The starting design is an antibody Fv modelled against a ShKT domain-containing protein from Haemonchus placei.

Target: MYGIINKQPFSSATPCEDDPNTNCAKLKSKCSDHRYDDLLNNHCRKTCGRCDTLSTISACFDASNQCKEWNTNGFCNSTFYDEPFKKQYCAKTCSLC

Starting design: VH: QVQLKQSDAELVKPGASVKISCKASGYTSTNPVMHWVKQKPEQGLDWIGYIDLDDLTTKYNEKFKDKVTLTADKSSSTASMHLNSLTSEDSAVYFCKRWHNDTLYWGQGTTLTVSS VL: DILMTQSHKFMSTSVGDRVSITCKASQDILIFLAWYQQKPGRSPKVLIYSATSRQTGVPDRFTGSGSGTDFTLTISNVQSEDLTDYFCQQGYSAPFTFGVGTKLELK

Structure prediction before any mutation:
């Protein structure tokens, strides 16, 4: 474990799951390839046995660049969007991470 | 309870400027964004832009950015829309609107008539 | 800019009928679509938000459906007070554009 001065956060609460938007089955042959460590540590954590490693980019981010604009219409506090939908697209903007 | 009260109707000459205000009452800290909408008969509705009453950031529809300036006074909970260089194309009803929780509030509308 | 198309400016119906008003987006807007009702001289009133979610106080006869690019407002058992104007608006990306509206008239 090491500190990073460049403000890219990490989180010990990162779930032990694969990113559903990453084809981790196709990446399984790369689990021992160090050139893929950043990708696998963040997106294929379960498939490659990376759940004990620190994530440098999965801590808190939005998956859509529209999250701020959606939230001008109350997206984050609205009951019209369920929490999984808010987490899927706007985890950082809605403070769900 | 949130209410949006807009300033009275305006009758103005071409080339003038006008300020249309929208005062929010009630507690609105959950969504500080005020949107503005233009409605002309037969031409429908146009989104003009928004202003965030907490940090004063704005965004404009490109078609209005040289016509409209949005401002806000947080201490009086009032947003204002300034229209410059008025022409007959600016004659319309102008609305402010704002979300509070799951309810969308609209101002009553301000009719602007630009008459030569 | 995202173009919102309501293909019928006018629609004729009878009280008690079912009518469907359509709105098509020029690109995928997920579910960021609102439906408004507006009576003459009044501010718009939101009926449906997030494509399918009915606002509190809106009668059950108003139903929103669709996602992506194709959206529908369905009014079952049309009442006389429903014979007015309906607009869609996308909330996906600024400028948050409106459809031109559909006027529902007595047949």
């Amino acid at each position: 474990m090491y500190g990073i001065i460049n403000k890219q956060p990490f989180s010990s609460a990162t779930p032990c799951e694969d990113d559903p938007n990453t084809n981790c089955a196709k990446l399984k042959s790369k689990c021992s390839d160090h050139r893929y460590d950043d990708l696998l540590n963040n997106h294929c954590r379960k498939t490659c046995g990376r759940c004990d490693t620190l994530s440098t980019i999965s801590a808190c981010f939005d998956a859509s660049n529209q999250c701020k604009e959606w939230n001008t219409n109350g997206f984050c506090n609205s009951t019209f969007y369920d929490e999984p939908f808010k987490k899927q697209y706007c985890a950082k903007t809605c403070s769900l991470c | 309870q949130v209410q949006l009260k807009q300033s009275d109707a305006e009758l103005v000459k071409p080339g003038a400027s006008v300020k249309i205000s929208c005062k929010a009452s009630g507690y609105t800290s959950t969504n500080p964004v005020m949107h503005w909408v233009k409605q002309k008969p037969e031409q429908g509705l146009d989104w003009i832009g928004y202003i965030d009453l907490d940090d004063l950031t704005t965004k404009y529809n490109e078609k209005f950015k040289d016509k409209v300036t949005l401002t806000a006074d947080k201490s009086s909970s009032t947003a204002s829309m300034h229209l410059n260089s008025l022409t007959s194309e600016d004659s319309a009803v102008y609305f402010c609107k704002r979300w509070h929780n799951d309810t969308l509030y609209w101002g009553q509308g301000t009719t602007l008539t630009v008459s030569s | 800019d995202i173009l919102m198309t309501q293909s019928h400016k006018f629609m004729s119906t009878s009280v008690g009928d079912r009518v469907s008003i359509t709105c098509k987006a020029s690109q995928d807007i997920l579910i960021f679509l609102a439906w408004y009702q507006q009576k003459p001289g009044r501010s718009p009133k939101v009926l449906i938000y997030s494509a399918t979610s009915r606002q509190t106080g809106v009668p059950d006869r108003f139903t929103g459906s669709g996602s992506g690019t194709d959206f529908t407002l369905t009014i079952s058992n049309v009442q006389s007070e429903d014979l007015t104007d309906y607009f869609c608006q996308q909330g996906y990306s600024a400028p948050f554009t409106f459809g031109v509206g559909t006027k529902l008239e007595l047949k």

The Fv sits on a largely helical patch. Its light chain covers the target's aromatic W70, F75, F80, Y81, F85 and Y89, its heavy chain meets T72, N73 and T79, and both reach E69. Numbering runs sequentially along each chain. All structures and outcomes here are computed predictions, untested at the bench.

Which way is binding predicted to move with light-chain F32S, S50Q, A94W and F96L? Sharply down, with no reliable pose. In CDR-L1, F32 lay against the target's W70, F75, Y81 and F85, a surface serine is probably too small to cover. The other mutations alter contacts with target Y81 and E69, so the blame cannot be assigned.

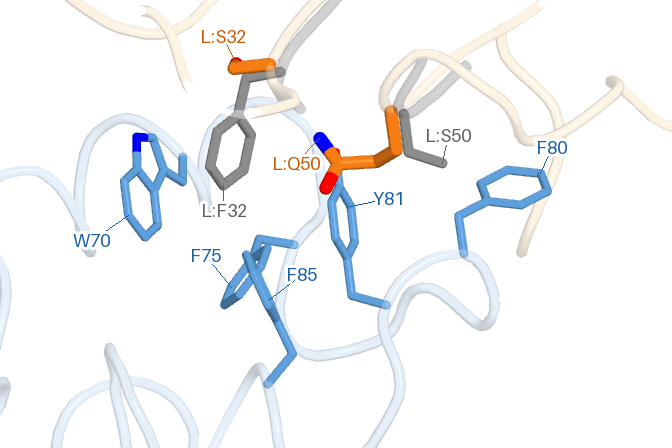
Light-chain S50Q and F32S overlaid on the earlier pose near target W70, F75, F80, Y81 and F85, with old side chains gray, new ones orange and target residues blue. Each close-up shows one of several predicted models, with close polar atoms joined by dashes; a bond that most other predictions lack is treated as absent in the text.

True or false: light-chain F96Y would cost the binder some predicted binding? True, a great deal. This CDR-L3 phenylalanine rested against target E69. Tyrosine adds only a hydroxyl, which may not fit these surroundings, but the model finds no dependable pose to explain the loss.

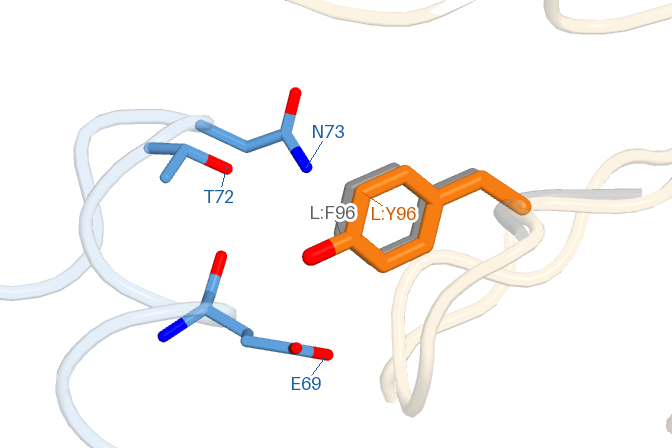
Light-chain F96Y overlaid on the earlier pose near target E69, T72 and N73.

How would heavy-chain T30W with light-chain L30T, S50Y and A94G change engagement? Predicted engagement weakens greatly, and the pose becomes uncertain. Heavy-chain T30 only grazed target N77, while light-chain L30 lay against W70 and Y89, S50 against Y81, and A94's backbone bonded to E69. Lost hydrophobic cover or added bulk could be responsible.

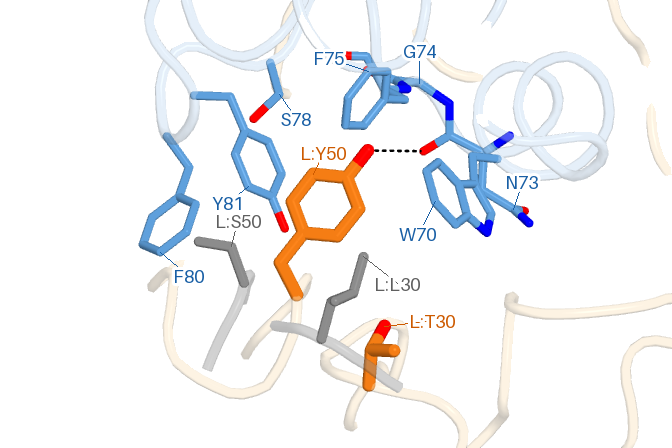
Light-chain S50Y and L30T with target W70, F75, F80, Y81 and nearby residues.

Does light-chain Y49H move predicted binding up or down? Down. This framework tyrosine leaned on target F80 and Y81, whereas the smaller, more polar histidine just brushes S78. CDR-L1 also loses contact with target F85 and Y89, which suggests the larger ring helps seat the light chain.

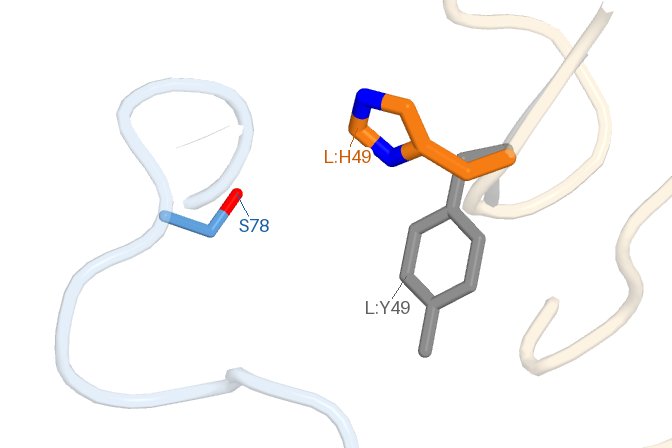
Light-chain Y49H near target S78, with the old binder overlaid on the new pose.

Is it true that light-chain F32L and Y92K would cost binding? Yes, the predicted loss is large, and no convincing pose remains. Both original rings touched target W70, and Y92 in CDR-L3 also met Q66. A smaller leucine and a charged lysine are plausibly poor substitutes beside that tryptophan, though their effects cannot be separated.

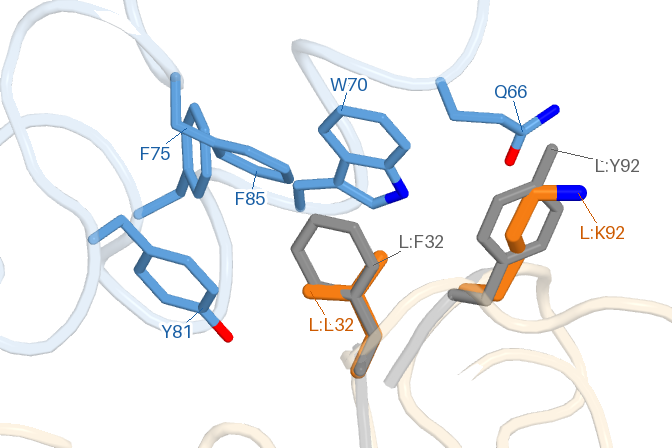
Light-chain F32L and Y92K overlaid on the earlier pose near target Q66, W70, F75, Y81 and F85.

What would heavy-chain K59R do to engagement? Predicted engagement stays about the same. Arginine at this CDR-H2 position keeps lysine's salt bridge to target E69, though not its packing. Either positive charge seems to serve, and the lysine stays.

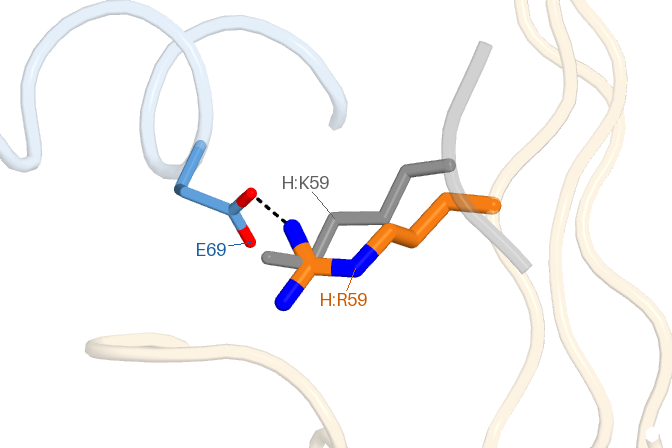
Heavy-chain K59R beside target E69.

In which direction does light-chain G91Y shift binding? Predicted binding deteriorates. The CDR-L3 glycine scarcely reached target W70 and N73. Tyrosine presses against N73 and hydrogen-bonds to Y81, but heavy-chain H35 loses its bond to N73. The large ring may disturb more than it adds.

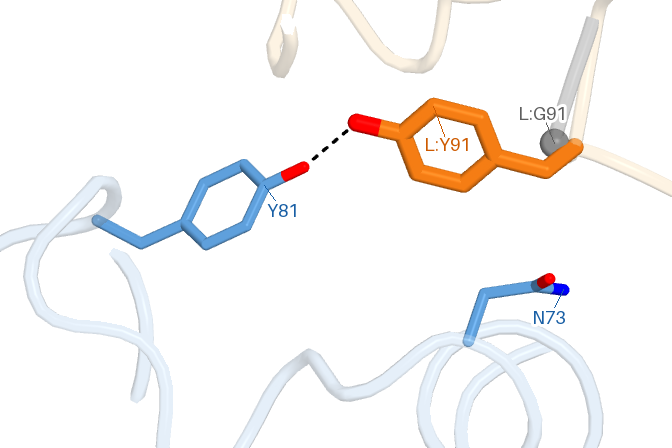
Light-chain G91Y near target N73 and Y81, with the old binder overlaid on the new pose.

True or false: light-chain L30F would give up some binding? True, in the model. Leucine nestled against target W70 and Y89, but phenylalanine meets Q8 and P9 instead, and light-chain I31 loses target F85. A rigid ring apparently fits this CDR-L1 spot less well.

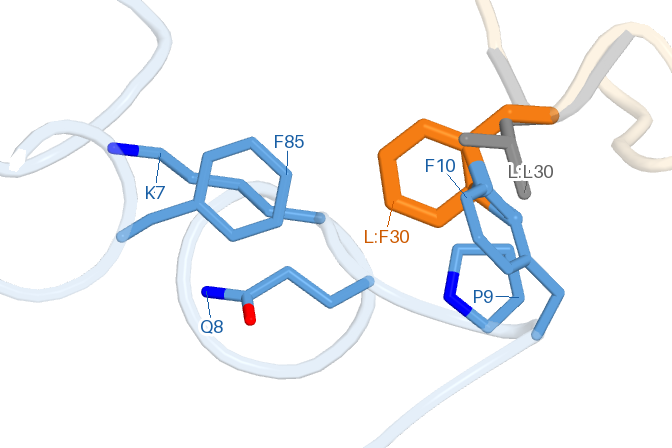
Light-chain L30F near target K7, Q8, P9, F10 and F85, with the old binder overlaid on the new pose.

How would light-chain A94T alter engagement? It strengthens predicted engagement. Alanine held target E69 through a backbone hydrogen bond. Threonine keeps that bond, packs against the glutamate and adds a side-chain hydrogen bond, a likely source of the gain. Elsewhere, heavy-chain W99 gains a bond to target N73, while light-chain S93 loses its bond to Q66. This variant becomes the best design so far.

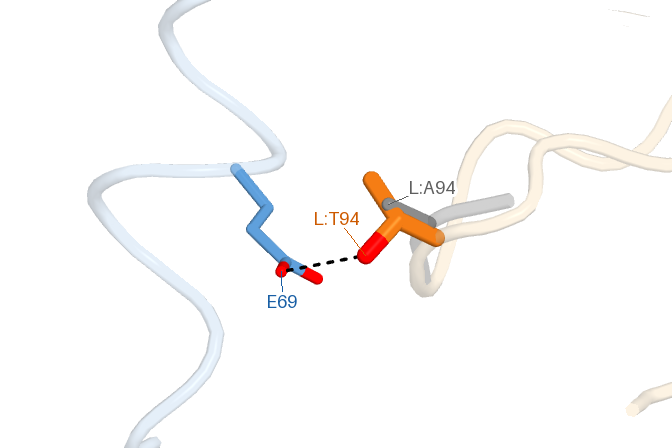
Light-chain A94T beside target E69.

Which way does binding go with light-chain Y49G and Y92L? Steeply down, by prediction. Glycine all but abandons target F80 and Y81. Leucine retains the backbone bond and packing with target W70 but loses Q66, and light-chain L30 slips off W70. Thinner aromatic cover probably explains the result.

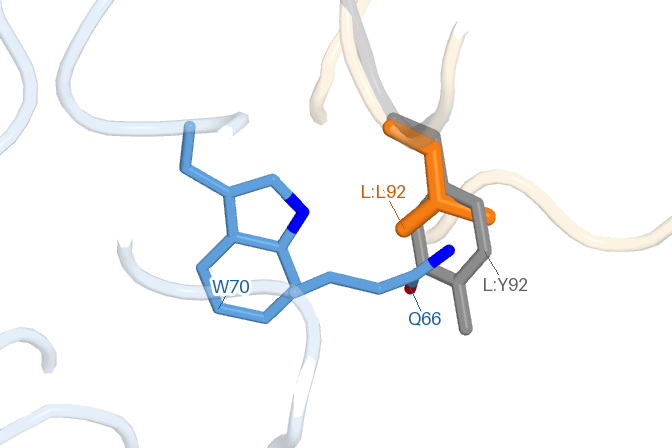
Light-chain Y92L near target Q66 and W70, with the old binder overlaid on the new pose.

Would light-chain T94K and F96H cost the binder some binding? Yes, heavily in the prediction, leaving no trustworthy pose. Both original residues contacted target E69. Lysine might seem a natural partner for glutamate, but it gives up threonine's compact shape and hydroxyl, while histidine shrinks the neighbouring ring. Either could matter.

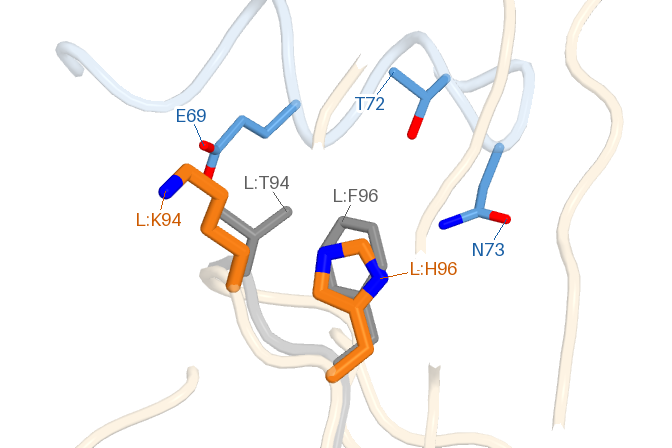
Light-chain F96H and T94K overlaid on the earlier pose near target E69, T72 and N73.

How does engagement respond to heavy-chain D102T with light-chain I31V, Y49T and S50E? It is predicted to weaken severely, with no settled pose. In CDR-H3, D102 hydrogen-bonded to the backbone and side chain of target T79, while the light-chain residues lined F80, Y81 and F85. Disturbing all of these together may leave this loop of the target poorly held.

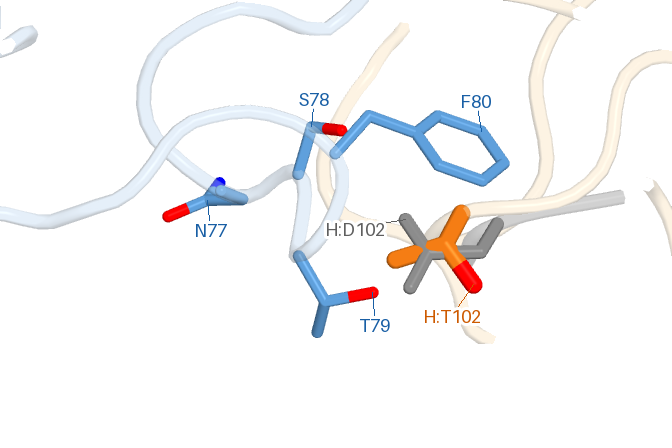
Heavy-chain D102T overlaid on the earlier pose near target N77, S78, T79 and F80.

Does heavy-chain D102W raise or lower predicted binding? It lowers it greatly, and no pose is reliable. Tryptophan is much bulkier than aspartate and cannot accept hydrogen bonds as a carboxylate does. This single mutation suggests that target T79 needs a small polar partner.

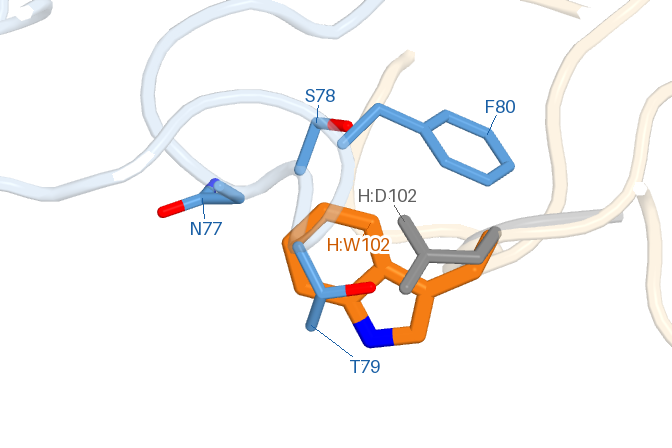
Heavy-chain D102W overlaid on the earlier pose near target N77, S78, T79 and F80.

True or false: light-chain L30M, S53A, G91L and F96Y would sacrifice binding? False; predicted binding improves. Flexible methionine keeps contact with target W70 and Y89, alanine in CDR-L2 still touches F80, and leucine packs against N73. Tyrosine stays against E69 and now hydrogen-bonds to its backbone and to T72, although heavy-chain K59 loses its salt bridge.

F96Y alone fared badly in the starting design, so its fit seems to depend on its neighbours, perhaps light-chain L91 or T94. No single mutation can take the credit, and all four carry forward in the best design so far.

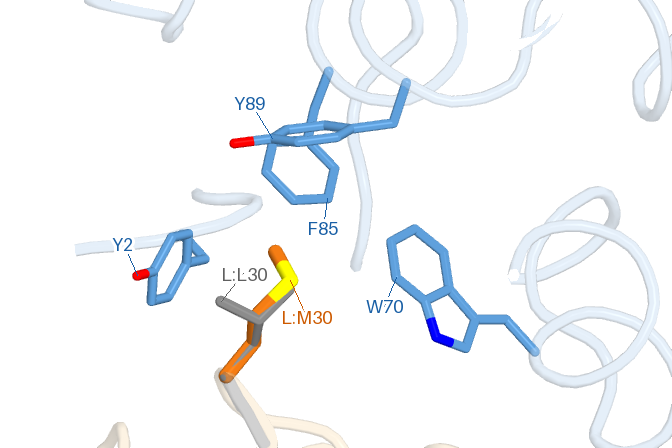
Light-chain L30M near target Y2, W70, F85 and Y89, with the old binder overlaid on the new pose.

How would light-chain I31T and S93G affect engagement? They strengthen it in the model. Threonine in CDR-L1 replaces isoleucine's packing on target Y81 with a hydrogen bond, while light-chain S50 makes the opposite switch. Glycine, like serine, only skims target Q66 and E69, but its flexibility may help light-chain Y92 form a new backbone bond to Q66. Their shares of the gain are unknown, and both are kept.

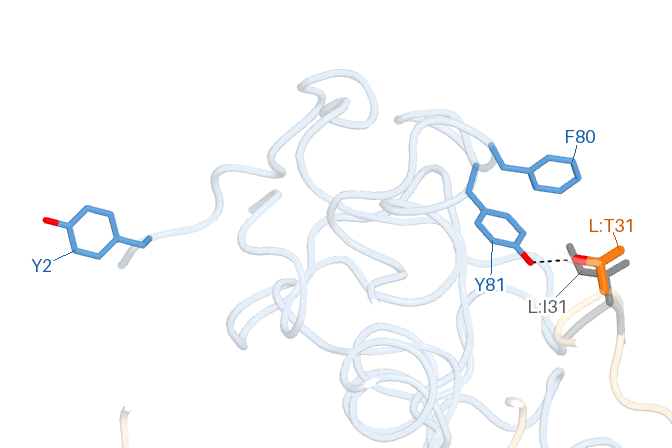
Light-chain I31T near target Y2, F80 and Y81.

That variant is the best overall, with a confidently modelled interface and far better predicted binding than the start. It carries light-chain L30M, I31T, S53A, G91L, S93G, A94T and F96Y.

Final design: VH: QVQLKQSDAELVKPGASVKISCKASGYTSTNPVMHWVKQKPEQGLDWIGYIDLDDLTTKYNEKFKDKVTLTADKSSSTASMHLNSLTSEDSAVYFCKRWHNDTLYWGQGTTLTVSS VL: DILMTQSHKFMSTSVGDRVSITCKASQDIMTFLAWYQQKPGRSPKVLIYSATARQTGVPDRFTGSGSGTDFTLTISNVQSEDLTDYFCQQLYGTPYTFGVGTKLELK

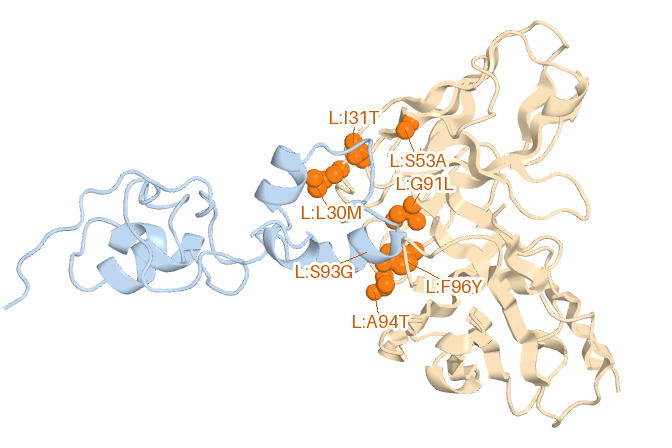
The final complex, with the target pale blue, the binder pale orange and side chains that differ from the start as orange spheres.

For this target, the predictions favor aromatic light-chain F32 and Y92 around the target's W70, with a non-aromatic hydrophobic residue at light-chain 30. They favor threonine at light-chain 94 for target E69 and, given suitable neighbours, tyrosine at 96 for E69 and T72. Heavy-chain H35 and W99 supply hydrogen bonds around target T72 and N73, and heavy-chain D102 holds T79. Small residues at light-chain 31, 50 and 53 suit target F80 and Y81.

The same predictions argue against shrinking light-chain Y49, although its packing is absent from the final model, and against stripping aromatics from around target W70. They also disfavor phenylalanine at light-chain 30, tyrosine at light-chain 91 and tryptophan at heavy-chain 102.